Student: Which surface does this nanobody cover on its target, a WXG100 family type VII secretion target protein from Acetobacteraceae?

Target: MTVDDQAIVQEQLRQALDAFQKLQTLVLDAHRRLKGLPPAQVEAFWNGQGRRIDATLRSSAMQVEAAFKAFSATGQVASAKDRHLVTEARRYLAEGP

Starting nanobody: QVQLVESGGGLVQAGGTLKLSCAASGSTSGILIMAWYRQAPGKQRELVASILEDVLTNYADSVKGRFTISKDNAENTLYLRMNSLKPEDTAVYYCKALSKEDGRLYDYWGQGTQVTVSS

The two are predicted to dock like this:
Amino acid sequence: MTVDDQAIVQEQLRQALDAFQKLQTLVLDAHRRLKGLPPAQVEAFWNGQGRRIDATLRSSAMQVEAAFKAFSATGQVASAKDRHLVTEARRYLAEGP
Amino acid sequence: QVQLVESGGGLVQAGGTLKLSCAASGSTSGILIMAWYRQAPGKQRELVASILEDVLTNYADSVKGRFTISKDNAENTLYLRMNSLKPEDTAVYYCKALSKEDGRLYDYWGQGTQVTVSS
């Protein structure tokens, strides 16, 4: 395993986690904004933009899993914060679409 | 055990396009990283582009926006599409794989393919 291989897995994990965390924040903000709205408006949002947001979040979670698999395979240890985000991504993927 | 065979190198005019291929064979299910490296005469081998788990790409600053790495999983073939080629891209290009097999990491390298960019 080369120094480049170590840098590749570290950088990809960092980028994937950052992207996933930003998307989680977007989804949580969307849920807060929809709270208390009429059910028809909430349904319209999720049938429209919500589907794209969920598809993007799922893609991001898949990228976290791929990056972490390679990172772990190299024997490197992720921080507690990063492991928490990986757990969140894995839980999202396990829940399905 | 993985075997890597590059092809698609050659002579091209500046501004031109080439597509390199790297066919992977053998026990390929353990491959974690595939990458293109290059080595110009008198210079150290340098990382050009990488793909992690067949999806996550990265590029050297000198090739961003001009080169594209991709992989065809059905054919186990890694590609490097090189656009807007410059004389400074002249090098031997190497395919590299990092594979995890039976709990151990193995490095595999191709033989290299020559790319020559004329002004």

Tutor: It covers the target's N-terminal M1 and two helical stretches. One mixes acidic D4, D5 and E11 with nonpolar I8 and V9 and polar Q12. The other, from Q63 to T74, is rich in alanine. All structures and outcomes here come from computation, not measurement.

Student: Numbering the nanobody sequentially, what does the mutation D107E in CDR3 do?

Tutor: It ranks lower than the start. D107 hydrogen-bonds to the backbone of target M1, despite the like charge of target D5 nearby. Longer glutamate may misplace that bond, but the variant has no reliable pose.

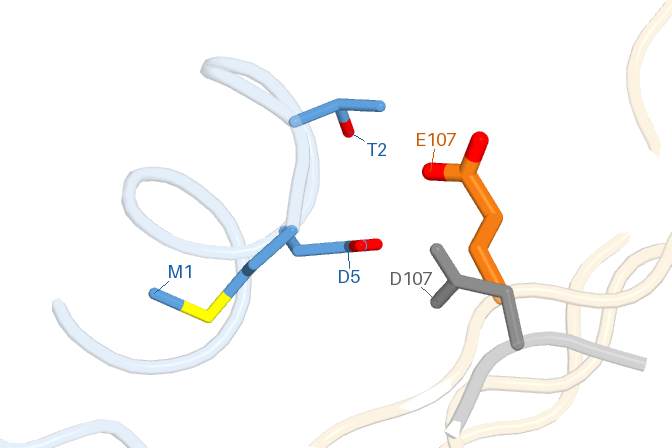
D107E near target M1, T2 and D5, with the old side chain gray, the new one orange and target residues blue. The close-ups each come from a single predicted structure, whose polar contacts are dashed; the text goes by what most predictions agree on, which may be fewer bonds.

Student: What about L32E with I33H in CDR1?

Tutor: The modelled interface deteriorates. L32 grazes target K69 and A73, while I33 rests against target D5 and I8. Polar replacements may spoil this packing, though their placement is uncertain and neither can be singled out.

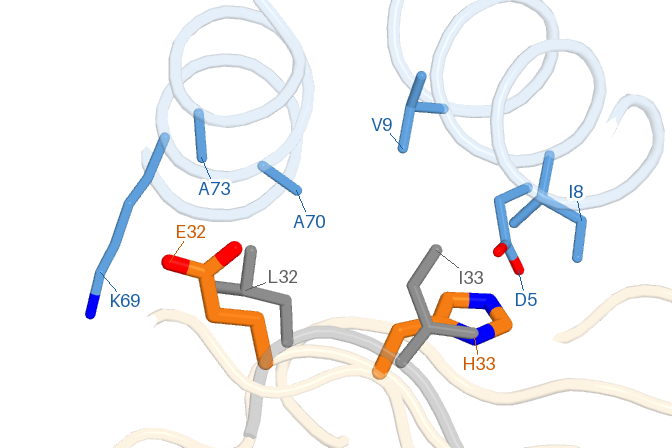
L32E and I33H, overlaid on the earlier pose, near target D5, I8, K69 and A73.

Student: And E53D with L56I in CDR2?

Tutor: That is expected to be a weaker binder. E53 forms a salt bridge with target K69, and L56 lies against target Q12, Q63 and A67. A shorter acid or an earlier branch might reach these less well, but no dependable pose shows it.

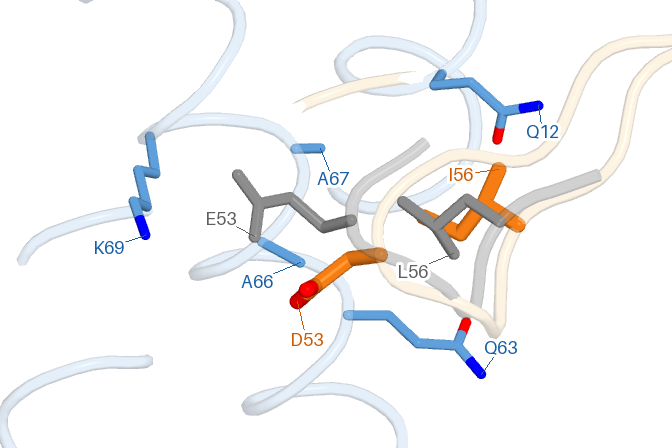
E53D and L56I, overlaid on the earlier pose, near target Q12, Q63, A67 and K69.

Student: How does N58R in CDR2 fare?

Tutor: It ranks higher and becomes the current lead. Asparagine only brushes target E11 and Q12, whereas long, positive arginine makes a salt bridge with E11. That apparently outweighs the lost contact between binder S50 and target I8.

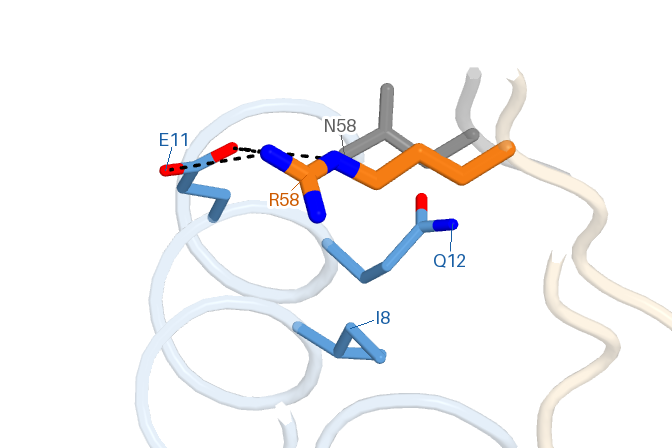
N58R beside target I8, E11 and Q12.

Student: What if the next step adds L52V in CDR2 and L98Y in CDR3?

Tutor: The design ranks far lower. In the current lead, L52 sits among target I8, V9, Q12 and A70, and L98 meets target M1 and D5. Valine could leave a gap and tyrosine could crowd its site, although the new geometry is unresolved.

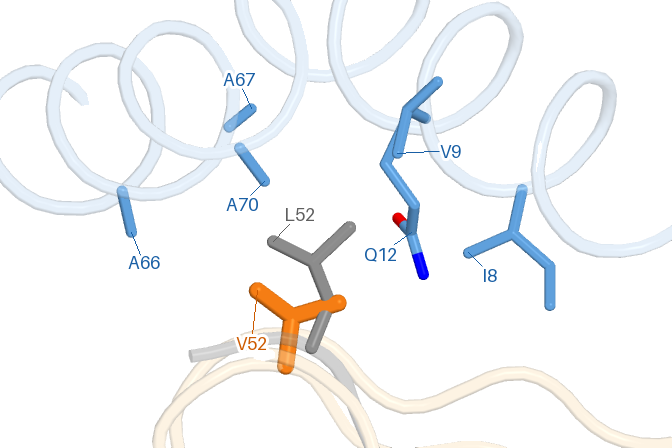
L52V, overlaid on the earlier pose, near target I8, V9, Q12 and A70.

Student: And Y106R in CDR3?

Tutor: Predicted binding weakens. Y106 has no consistent target contact and the variant cannot be placed reliably, so the contacts don't explain this.

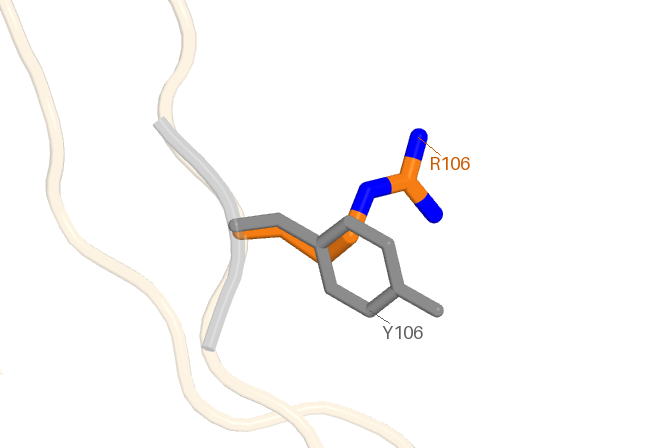
Y106R, with no target residue close enough to draw.

Student: What happens with R58T and D107I together?

Tutor: The modelled interface deteriorates sharply, leaving no trustworthy pose. Threonine cannot keep the salt bridge to target E11, and isoleucine's side chain cannot hydrogen-bond to target M1. Either loss could contribute.

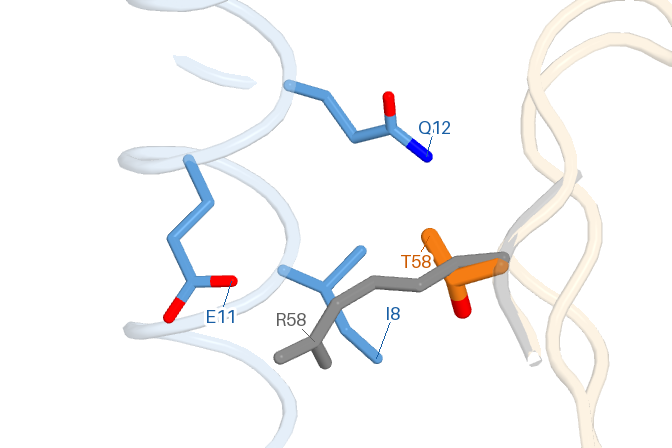
R58T, overlaid on the earlier pose, near target I8, E11 and Q12.

Student: How about L32I with L52I?

Tutor: This is expected to be a much stronger binder, and both mutations join R58 in the current lead. I32 reaches target A70 as well as A73, while I52 keeps leucine's partners. Elsewhere, binder I33, S50 and L56 gain contacts with target V9, I8 and A66, respectively, although binder E53 loses its packing and salt bridge with target K69. Branching nearer the backbone probably fits this largely nonpolar surface better, but the credit belongs to the pair.

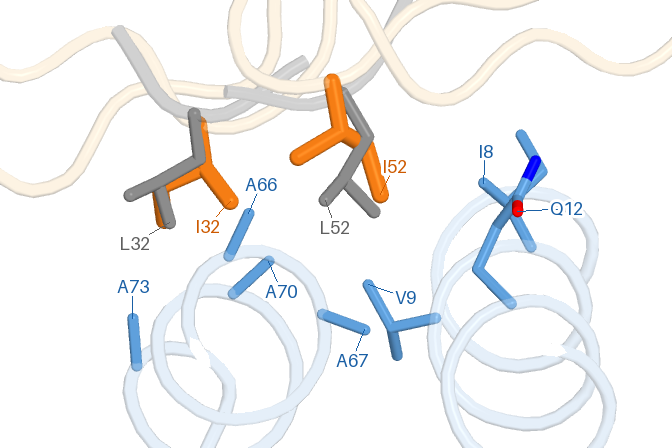
L32I and L52I among target I8, V9, Q12, A70 and A73.

Student: What do S50V and E53K do in CDR2?

Tutor: They rank far lower. V50 still meets target I8, and K53 touches target A70 besides A66. Some contacts appear elsewhere, including a hydrogen bond from binder K96 to target T2. However, binder I33 loses its packing with target I8, as do framework Y37 and L47 with target D4. Those losses may dominate, and lysine near target K69 may add repulsion.

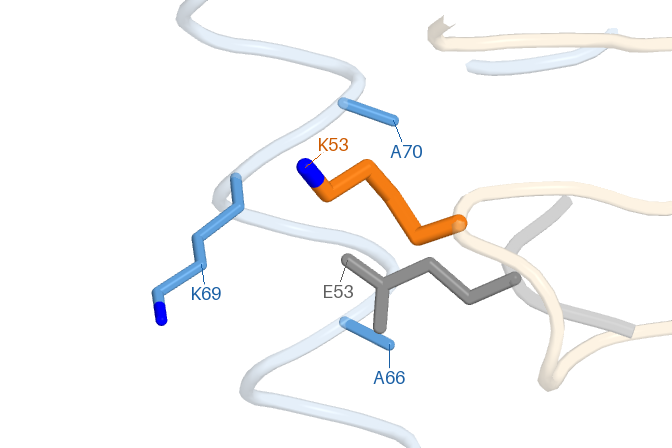
E53K beside target A66, K69 and A70.

Student: And L98V alone?

Tutor: A much weaker binder is expected. The pose is uncertain, but shorter valine probably cannot fill leucine's place against target M1 and D5.

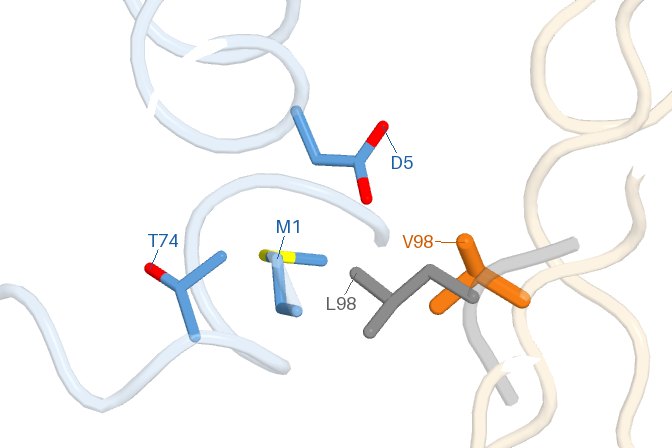
L98V near target M1, D5 and T74.

Student: What about I52V?

Tutor: It ranks lower. Isoleucine nestles against target I8, V9, Q12 and A70, while valine, one carbon smaller, loses V9 and only skims the others. Binder E53 regains its salt bridge with target K69, and binder L56 adds a backbone hydrogen bond to target Q12, but these apparently cannot replace the packing.

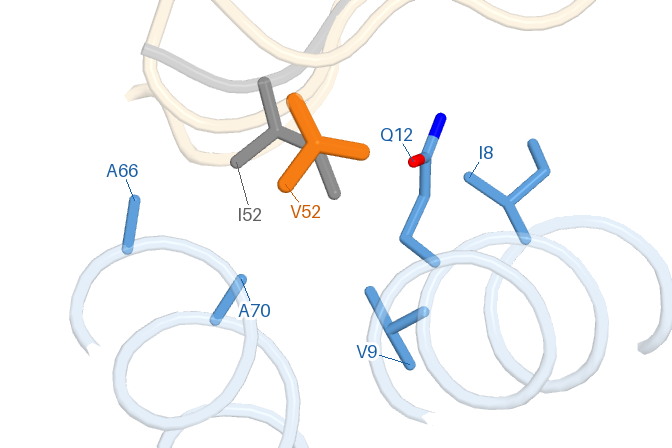
I52V among target I8, V9, Q12 and A70.

Student: How does Y106R fare on the current lead?

Tutor: The ranking is essentially unchanged, so Y106 stays. Neither residue holds a lasting target contact. Its earlier penalty therefore doesn't carry over to this background.

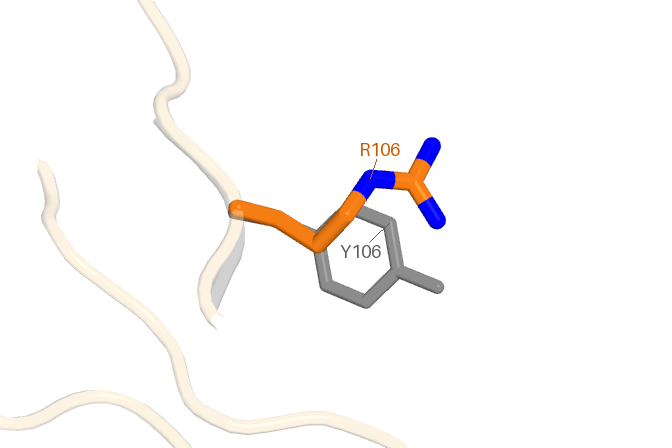
Y106R, with no target residue within drawing range.

Student: What does K96E in CDR3 do?

Tutor: The modelled interface deteriorates greatly. K96 forms a salt bridge with target D5. Glutamate would put like charges together, a plausible cause, though the variant has no convincing pose.

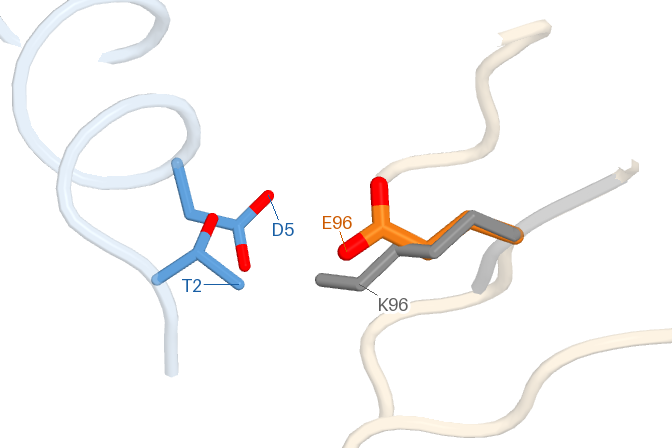
K96E, overlaid on the earlier pose, near target T2 and D5.

Student: And L56W?

Tutor: That step ranks far lower. Tryptophan keeps target Q12, Q63 and A66 but loses A67. Its binder neighbours suffer too: I52 leaves target A70, E53 leaves target A66, and T57 loses its backbone hydrogen bond to target Q12. The bulky ring seems to unseat CDR2.

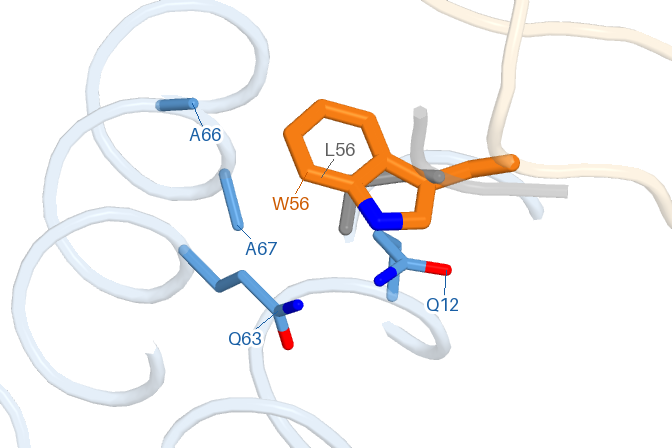
L56W beside target Q12, Q63, A66 and A67.

Student: What about R58K?

Tutor: It ranks about level, and the current lead keeps R58. Lysine also forms the salt bridge with target E11, suggesting that a long, positive side chain matters more than arginine's particular shape.

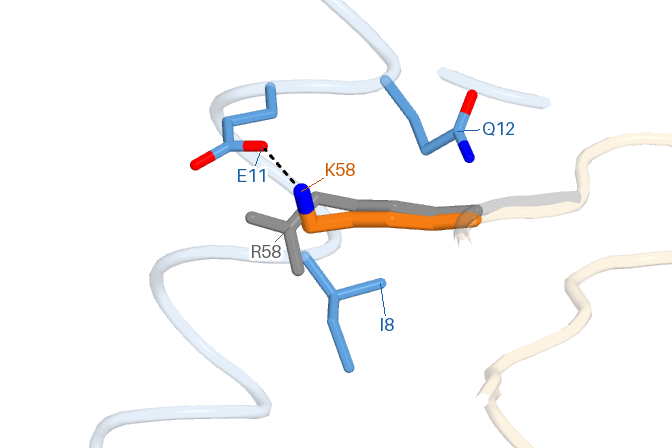
R58K beside target I8, E11 and Q12.

Student: And I32V with L98S?

Tutor: Predicted binding is much weaker, with no settled pose. Valine trims the side chain covering target A70 and A73, and serine removes nonpolar bulk beside target M1 and D5. The L98V result suggests that shrinking position 98 could suffice, but I32V's share is unknown.

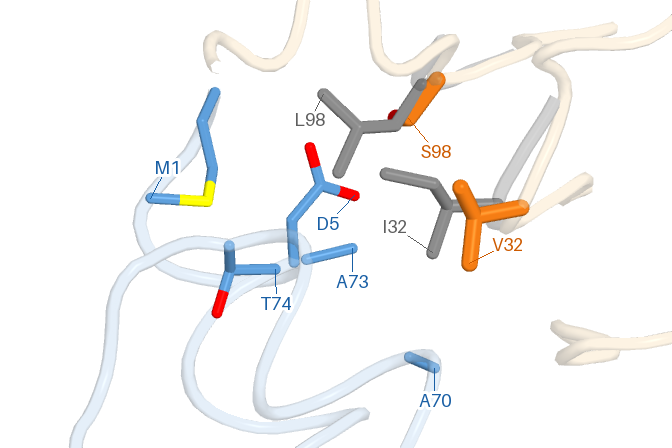
I32V and L98S, overlaid on the earlier pose, near target M1, D5, A70 and A73.

Student: Which design is best overall?

Tutor: The one carrying L32I, L52I and N58R. It ranks far higher than the start, and its interface is predicted with moderate confidence.

Its sequence: QVQLVESGGGLVQAGGTLKLSCAASGSTSGIIIMAWYRQAPGKQRELVASIIEDVLTRYADSVKGRFTISKDNAENTLYLRMNSLKPEDTAVYYCKALSKEDGRLYDYWGQGTQVTVSS

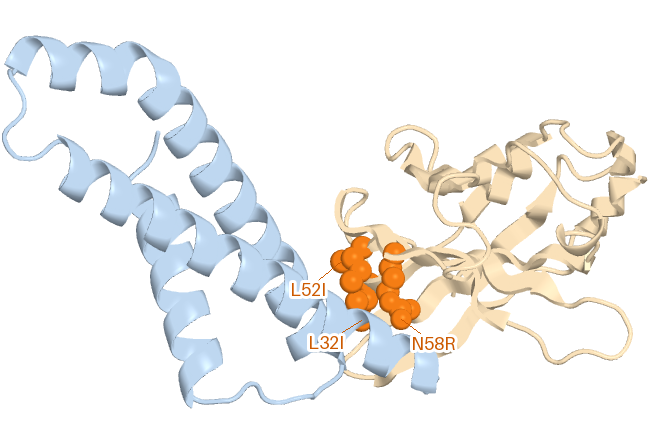
The final complex, with the target pale blue, the binder pale orange and the side chains changed by L32I, L52I and N58R as orange spheres.

Student: So what does this target want from a binder?

Tutor: The predictions favor closely fitting aliphatic side chains: binder I32 over target A70 and A73, I33 and I52 against target I8 and V9, L56 over target A66 and A67, and L98 beside target M1. Around them, they favor positive charges facing the target's acids, with lysine at binder position 96 for D5 and arginine or lysine at 58 for E11. The best design also keeps hydrogen bonds from binder Y37, T57 and D107 to target D4, Q12 and M1, respectively.

They disfavor shrinking binder positions 52 or 98, putting tryptophan at 56, reversing the charge at 96 or lengthening the acid at 107. Nonpolar character alone appears insufficient here, since the side chain's size and shape must fit too.